# Recognition of a LuxR-type helix-turn-helix domain by a nanobody

## The target and its site

The target is an HTH luxR-type domain-containing protein from Pedobacter, and the chain studied may be a single domain of it. Domains of this family are compact helical modules that bind DNA in bacterial transcription regulators.

Target sequence: MMNEPKIKSALYTKMPAELRRVKIFSSRELEILRLLAEGLDSKQIGEVLYLSTLTVRKHRQNMQIRHRCSNTAALISFAFRSGFLT

The site combines helical residues (E31, R34, L35, E38, K43, Q44, G46, E47, V48, L49, T53, R57) with a short loop (Y50, L51, S52) and the nearby L40. It therefore offers a greasy patch around L35, L40 and V48, an exposed aromatic ring at Y50, acids at E31, E38 and E47, and bases at R34, K43 and R57. Structures and binding changes alike are a computational model's output; nothing here was observed in an experiment.

The binder is a nanobody, numbered sequentially from its first residue.

Starting binder sequence: QVQLQESGGGLVQAGGSLRLTCALSERISRFKSLGWFRQPPGKEREFVASLLVRRPFTHYTDSVKGRFTISRDNAENTLYLQMNSLKTEDTAVYYCAARATSPRDPDDFITYWGQGTQVTVSS

Modelled complex:
């Protein structure tokens, strides 16, 4: 899935929604994604979640690398298209 | 010296409501965010809710969304947590927290904690 441009596999769609979300994004990653979509930067997300700014930046970078997204806009778009944000 | 003092805890039946108050010894504008945490019996302290001081933004842990409301009064230097539809799982010591930028590193934070107030929800 994460290495491929369009994962439409029957296996992925057969998983319960909760397991699909956990497999692709952790609960912490989903929190950060929701806050990014609200327009917060890494420092503000750290302020909201009581994390360091560096920890937030690490989560963002890891998600971008794992999902082959070149920037935050691409990551957010991927999350909406994949059904993890609404 | 930054001091935070919680009040408003107590014993309440499930389905009831409580309003927690946190008095801050300094102006709210000094801080970047204010928040509430709780420590259930035998568990680690966990995030409940927070707000940004300079932007109208609040965030809640999923288990309290729709039931709890964080708010503040800048003139009274006071943070609130309105807790409605309380469940026995909400039983915990509730702590208010305030977060400021670290003077040593602008990308880091210092967190100040209150002493805590007990909330007990009976069935």
């Amino acid at each position: 899935m994460m290495n491929e441009p369009k994962i439409k596999s029957a296996l992925y769609t057969k998983m319960p929604a909760e397991l699909r979300r956990v497999k692709i994004f952790s609960s912490r990653e989903l929190e950060i994604l929701r806050l990014l979509a609200e327009g917060l930067d890494s420092k503000q997300i750290g302020e909201v979640l009581y994390l360091s700014t560096l920890t937030v930046r690490k989560h963002r970078q890891n998600m971008q690398i794992r999902h082959r997204c070149s920037n935050t806009a691409a990551l957010i778009s991927f999350a909406f298209r994949s059904g993890f944000l609404t | 010296q930054v001091q935070l003092q919680e009040s408003g805890g107590g014993l309440v039946q499930a389905g009831g409501s409580l309003r927690l108050t946190c008095a801050l010894s300094e102006r709210i504008s000094r801080f970047k965010s204010l928040g509430w945490f709780r420590q259930p019996p035998g568990k680690e302290r966990e995030f409940v809710a927070s707000l940004l001081v300079r932007r109208p933004f609040t965030h809640y842990t999923d288990s309290v969304k729709g039931r709890f409301t964080i708010s503040r009064d800048n003139a009274e230097n006071t943070l609130y947590l309105q807790m409605n539809s309380l469940k026995t799982e909400d039983t915990a010591v509730y702590y208010c927290a305030a977060r400021a930028t670290s003077p040593r590193d602008p990308d880091d934070f210092i967190t100040y904690w209150g002493q805590g107030t007990q909330v007990t929800v009976s069935s």

In the modelled complex, CDR1 meets E47 and Y50 through K32, S33 and G35. CDR2 covers the greasy patch with L52 and F57, while the S50 and R55 side chains hydrogen-bond to the target backbone at V48 and E38. CDR3 spans Y50, K43, T53 and R57. Each mutant below is compared with the reference, the best design so far, which at first is this starting binder.

## 1. R55K + T101S

From what the model says, R55K + T101S likely has no effect on binding. The reference stays as it was. In CDR2, the side chain of binder R55 hydrogen-bonds to the target backbone at E38; K55 keeps the positive charge but makes only light contact with E38, G39, L40 and Q44. In CDR3, residue 101 grazes target K43 as either threonine or serine, two small hydroxyl side chains. The lost hydrogen bond seems to matter little, perhaps because position 55 lies at the margin of the contact.

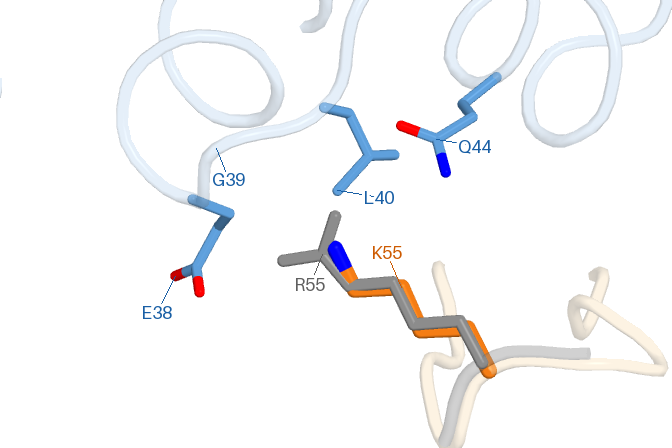
R55K in close-up, with the old side chain in gray, the new one in orange and target residues E38, G39, L40 and Q44 in blue. Each close-up shows one of several predicted models, with close polar atoms joined by dashes; the text counts only contacts that most of the models share.

## 2. L52V

Record for L52V. Predicted outcome: loss of affinity. The mutation is not kept. In the reference, L52 of CDR2 lies against target E47 and V48, filling space beside the greasy patch. The model finds no dependable arrangement for the valine mutant, so its new contacts cannot be described. Valine is also greasy but smaller, and a plausible reading is that it fills this space less well.

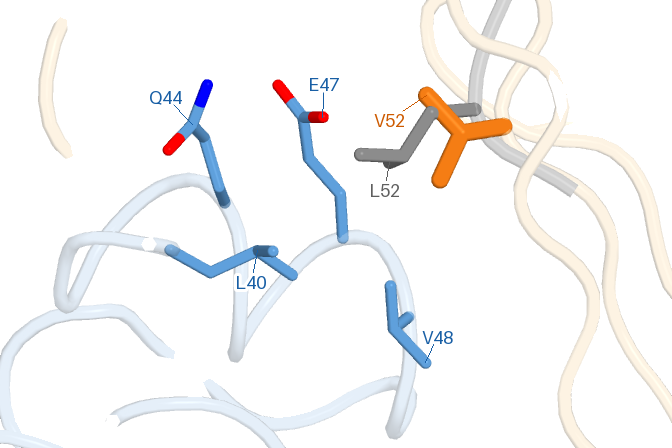
L52V in close-up, with target residues L40, Q44, E47 and V48.

## 3. S50D

S50D is predicted to weaken binding to the target, and by a large margin. The reference keeps its serine. S50, in CDR2, is small and polar, and its side chain hydrogen-bonds to the target backbone at V48. With aspartate the model no longer settles on a trustworthy complex. Aspartate is bulkier and negatively charged, and the acidic E47 is close by, so repulsion is a reasonable, though unproven, explanation.

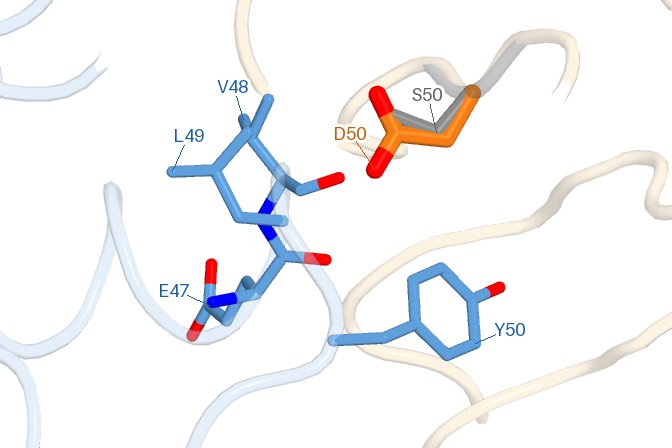
S50D laid onto the pose of the earlier design, with target residues E47, V48, L49 and Y50.

## 4. F109N

Entry — F109N, binder against the target: no predicted change from the running best. The reference retains F109. This CDR3 phenylalanine rests on target K43, G46 and E47, whereas N109 merely grazes E47. Nearby, the side chain of binder R99 gives up a hydrogen bond to the backbone of G46 and gains one to the backbone of Y50. That exchange may offset part of the lost aromatic contact. Either way, a large contact on the model's surface need not be one on which predicted affinity depends.

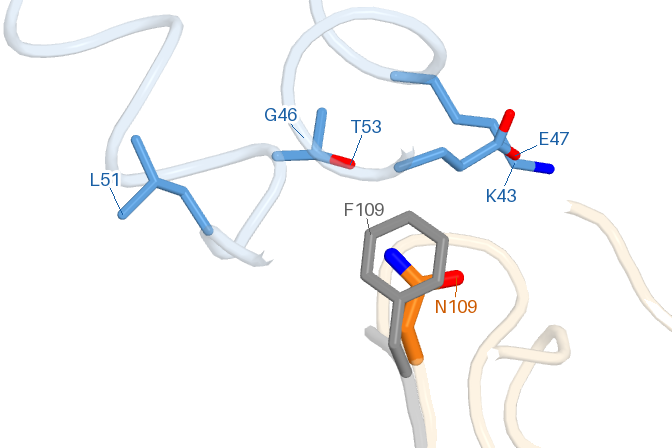
F109N in close-up, with target residues K43, G46, E47, L51 and T53.

## 5. R54N + R55K

From what the model says, R54N + R55K likely has no effect on binding, and neither mutation is carried forward. Binder residue 54, in CDR2, has no steady contact with the target as arginine or as asparagine, so removing its charge changes little at the interface. Its neighbour again trades the hydrogen bond to the E38 backbone for light touches on G39, L40 and Q44. The result fits a picture in which this end of CDR2 tolerates exchange.

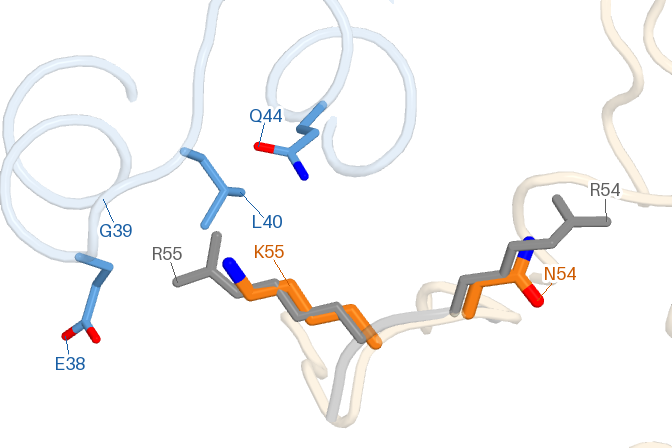
R54N and R55K in close-up, with target residues E38, G39, L40 and Q44.

## 6. F57M + T111P

Record for F57M + T111P. Predicted outcome: loss of affinity. The reference is unchanged. F57, in CDR2, is the broadest greasy contact of the binder, covering target L35, E38, L40 and V48. T111, in CDR3, sits against Y50. The double mutant has no reliable modelled pose, so neither new side chain can be placed. Methionine is greasy but lacks the flat aromatic ring, and proline stiffens the chain; either could be responsible, and the pair does not say which.

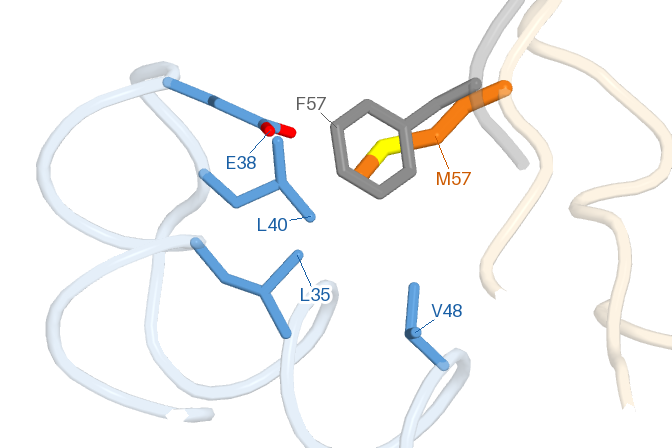
F57M in close-up, with target residues L35, E38, L40 and V48.

## 7. R55K

R55K alone is predicted to leave binding to the target unchanged, and the reference keeps R55. The side-chain hydrogen bond to the E38 backbone disappears, and K55 lightly touches G39, L40 and Q44 instead. With no second mutation to confuse the reading, the exchange of one long, positive side chain for another appears neutral here.

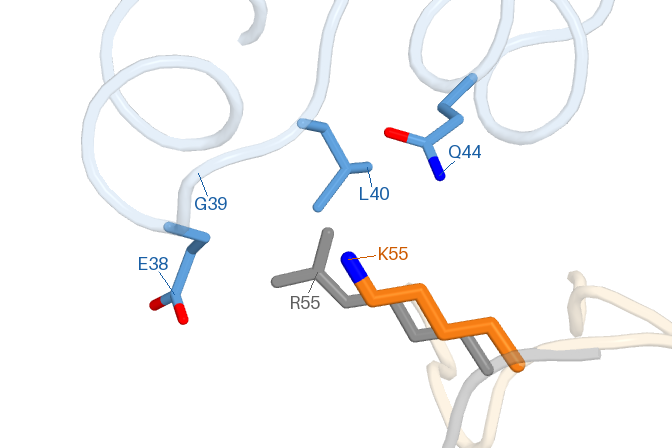
R55K as a single mutation in close-up, with target residues E38, G39, L40 and Q44.

## 8. K32R + R55K

Entry — K32R + R55K, binder against the target: a predicted improvement on the running best. Both mutations are carried forward in a new reference. In CDR1, K32 lies against target E47; R32 does the same and adds a salt bridge to that acid. K55 makes only light contacts, as before, and D107 of CDR3 gains contact with T53. Since R55K alone is neutral, the gain points to K32R, and the added charge pairing with E47 is its likeliest source.

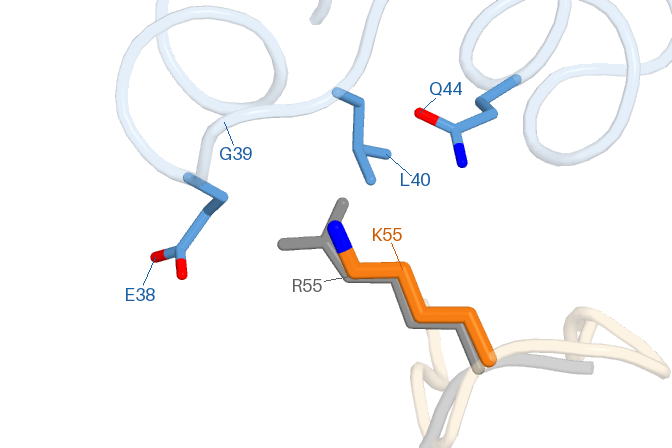
R55K, one of the two mutations, in close-up with target residues E38, G39, L40 and Q44.

## 9. L52W

From what the model says, L52W likely diminishes binding. The reference keeps L52, which rests on target E47 and V48. The tryptophan mutant has no dependable modelled pose, so its contacts are unknown. Tryptophan is much larger than leucine, and the smaller valine is also predicted to be worse. Together the two mutants suggest that the space at position 52 suits a side chain of leucine's size.

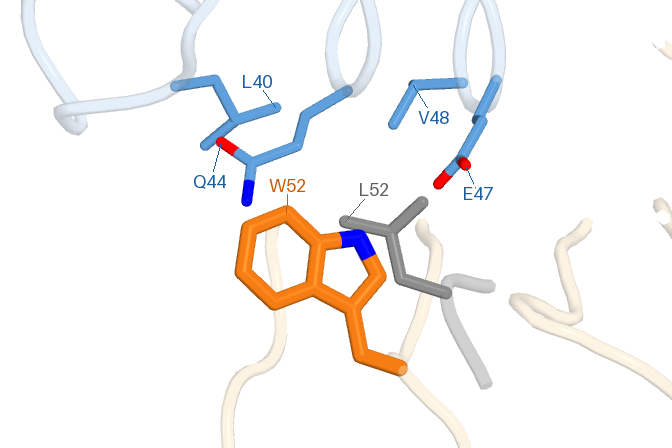
L52W in close-up, with target residues L40, Q44, E47 and V48.

## 10. P106S

Record for P106S. Predicted outcome: no change in affinity. The reference keeps P106. This CDR3 residue reaches target K43 through a backbone hydrogen bond, and S106 keeps it. A backbone hydrogen bond between D107 and T53 is lost, without visible cost. Because the contact at 106 comes from the backbone, the identity of the side chain plausibly matters less.

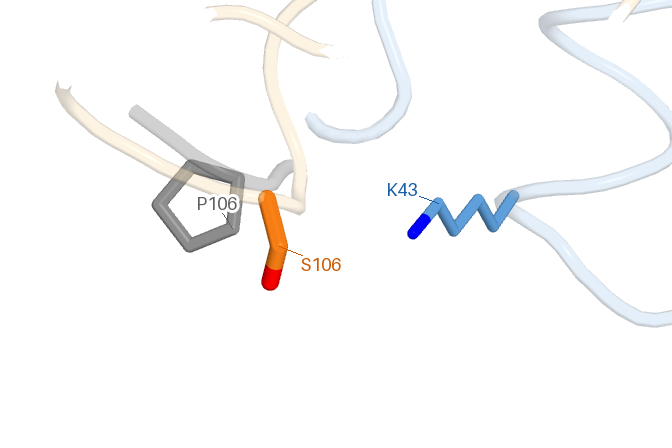
P106S in close-up, with target residue K43.

## 11. A97P

A97P is predicted to strengthen binding to the target, and by a large margin. It joins the reference. In CDR3, both A97 and P97 touch Y50 and make a backbone hydrogen bond to it. Elsewhere H59 gains contact with L35, while D107 loses contacts with T53 and F109 loses one with S52. These changes do not account for so large a gain. Proline is more rigid than alanine, so it may help hold the loop in its binding shape, but that is only an inference.

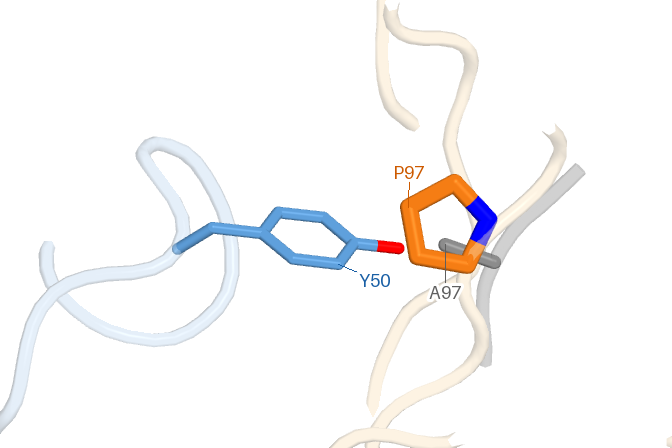
A97P in close-up, with target residue Y50.

## 12. T111D

Entry — T111D, binder against the target: a predicted improvement on the running best. D111 is carried forward. At the end of CDR3, residue 111 rests on target Y50 before and after the mutation. Meanwhile the backbone of S33, in CDR1, gains a hydrogen bond to Y50, and H59 loses contact with E31. The extra bond may contribute, but D111 has no new partner for its negative charge, so the contacts explain the gain only in part.

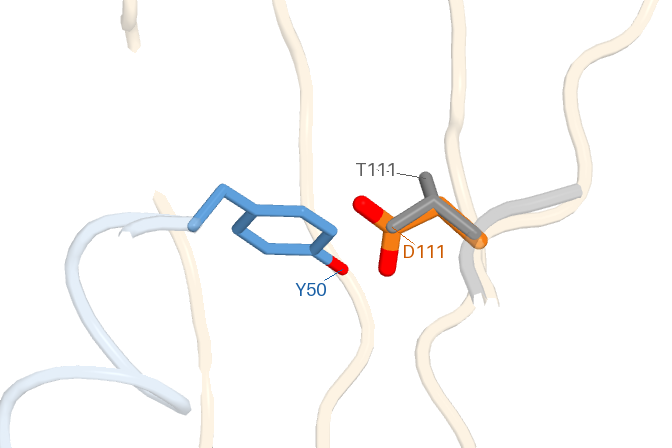
T111D in close-up, with target residue Y50.

## 13. D107M

From what the model says, D107M likely has no effect on binding, and the reference keeps D107. This CDR3 aspartate makes a backbone hydrogen bond to target T53 and a salt bridge with R57. M107 retains the first and, having no charge, loses the second. The salt bridge therefore seems to add little to predicted affinity, perhaps because it is exposed to water.

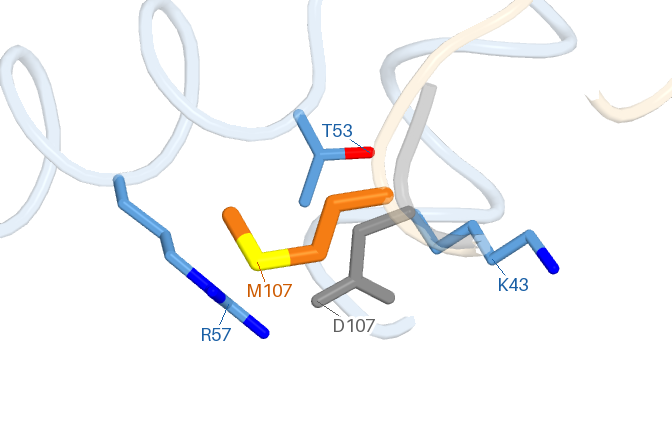
D107M in close-up, with target residues K43, T53 and R57.

## 14. R32H

Record for R32H. Predicted outcome: loss of affinity. The reference keeps R32. H32 still lies against target E47, but the salt bridge is gone; histidine is shorter than arginine and mostly uncharged at neutral pH. CDR3 also shifts: P106 loses its bond to K43, and D107 its contacts with T53 and R57, while R99 gains a hydrogen bond to the Y50 backbone. Weaker charge pairing with E47 is a likely contributor.

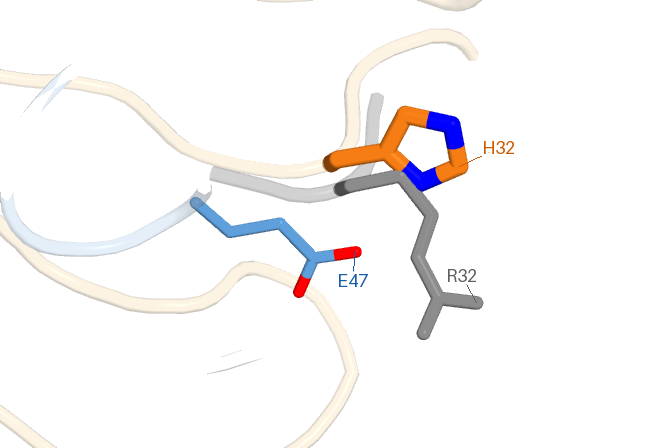
R32H in close-up, with target residue E47.

## 15. R32K + D107A

R32K + D107A is predicted to leave binding to the target unchanged, and neither mutation is adopted. K32 stays against E47 without the salt bridge. A107 just grazes T53, losing both the backbone hydrogen bond there and the salt bridge with R57. H59 regains contact with E31. Lysine keeps the positive charge facing E47, which may be why it is tolerated, though the pairing with D107A could hide a small effect of either mutation.

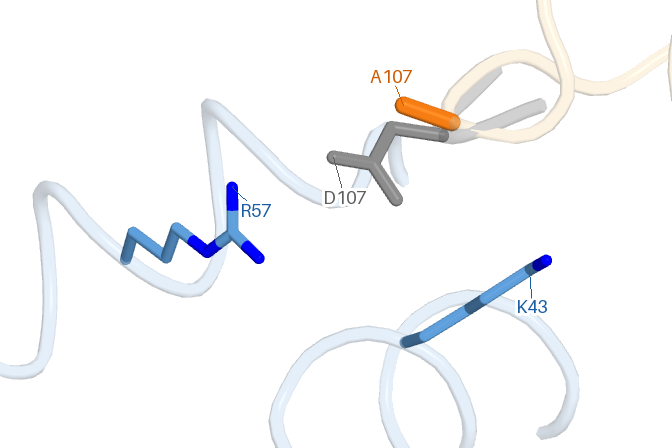
D107A, one of the two mutations, in close-up with target residues K43 and R57.

## 16. D107Y

Entry — D107Y, binder against the target: no predicted change from the running best. The reference keeps D107. Y107 preserves the backbone hydrogen bond to T53 and replaces the salt bridge with contact across T53 and R57, while F109 gains contact with S52. Bulk appears to substitute adequately for charge here, without adding predicted affinity.

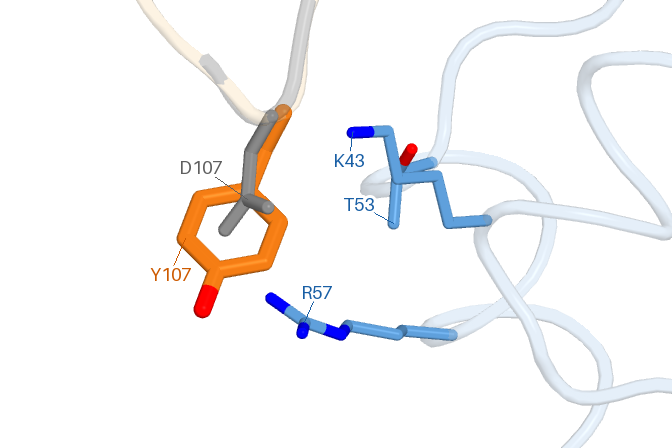
D107Y in close-up, with target residues K43, T53 and R57.

## The final design

The best design is the reference that emerged from T111D. It carries K32R, R55K, A97P and T111D, and is predicted to bind far better than the starting binder.

Final binder sequence: QVQLQESGGGLVQAGGSLRLTCALSERISRFRSLGWFRQPPGKEREFVASLLVRKPFTHYTDSVKGRFTISRDNAENTLYLQMNSLKTEDTAVYYCPARATSPRDPDDFIDYWGQGTQVTVSS

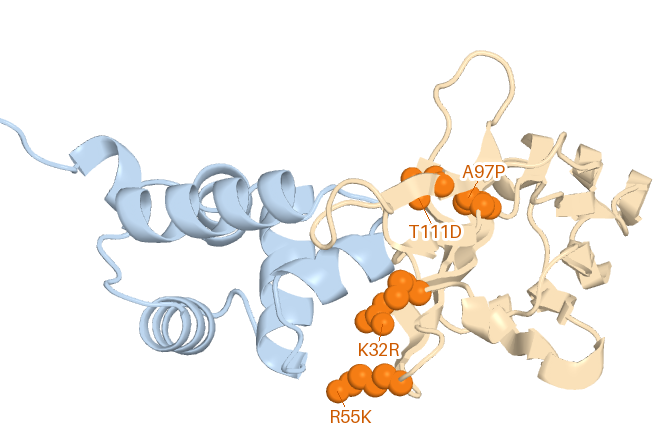
The whole final complex, with the target in pale blue, the binder in pale orange and the side chains that differ from the start as orange spheres.

## What this target wants from a binder

The predictions favor a CDR2 that fits the target closely. Position 52, over E47 and V48, favors leucine; both a smaller and a larger greasy side chain are predicted to be worse. Position 50 favors a small, uncharged side chain such as serine, which can bond to the V48 backbone, and aspartate is best avoided. At 57, a broad aromatic over L35, L40 and V48 looks sensible, though its only test was combined with T111P.

Facing E47, position 32 favors a positive charge. Arginine looks best and histidine worse, but lysine's neutral result alongside D107A leaves the margin over lysine uncertain. Around Y50, the predictions favor proline at 97 and aspartate at 111, for reasons the contacts only partly reveal; proline at 111 is doubtful, having been tried only with F57M.

Other positions look permissive. Lysine serves as well as arginine at 55, serine as well as proline at 106, and asparagine as well as phenylalanine at 109. Position 107 accepts methionine or tyrosine, and alanine at least alongside R32K. The broader lesson is that a visible contact, even a salt bridge, is not necessarily one that predicted binding depends on.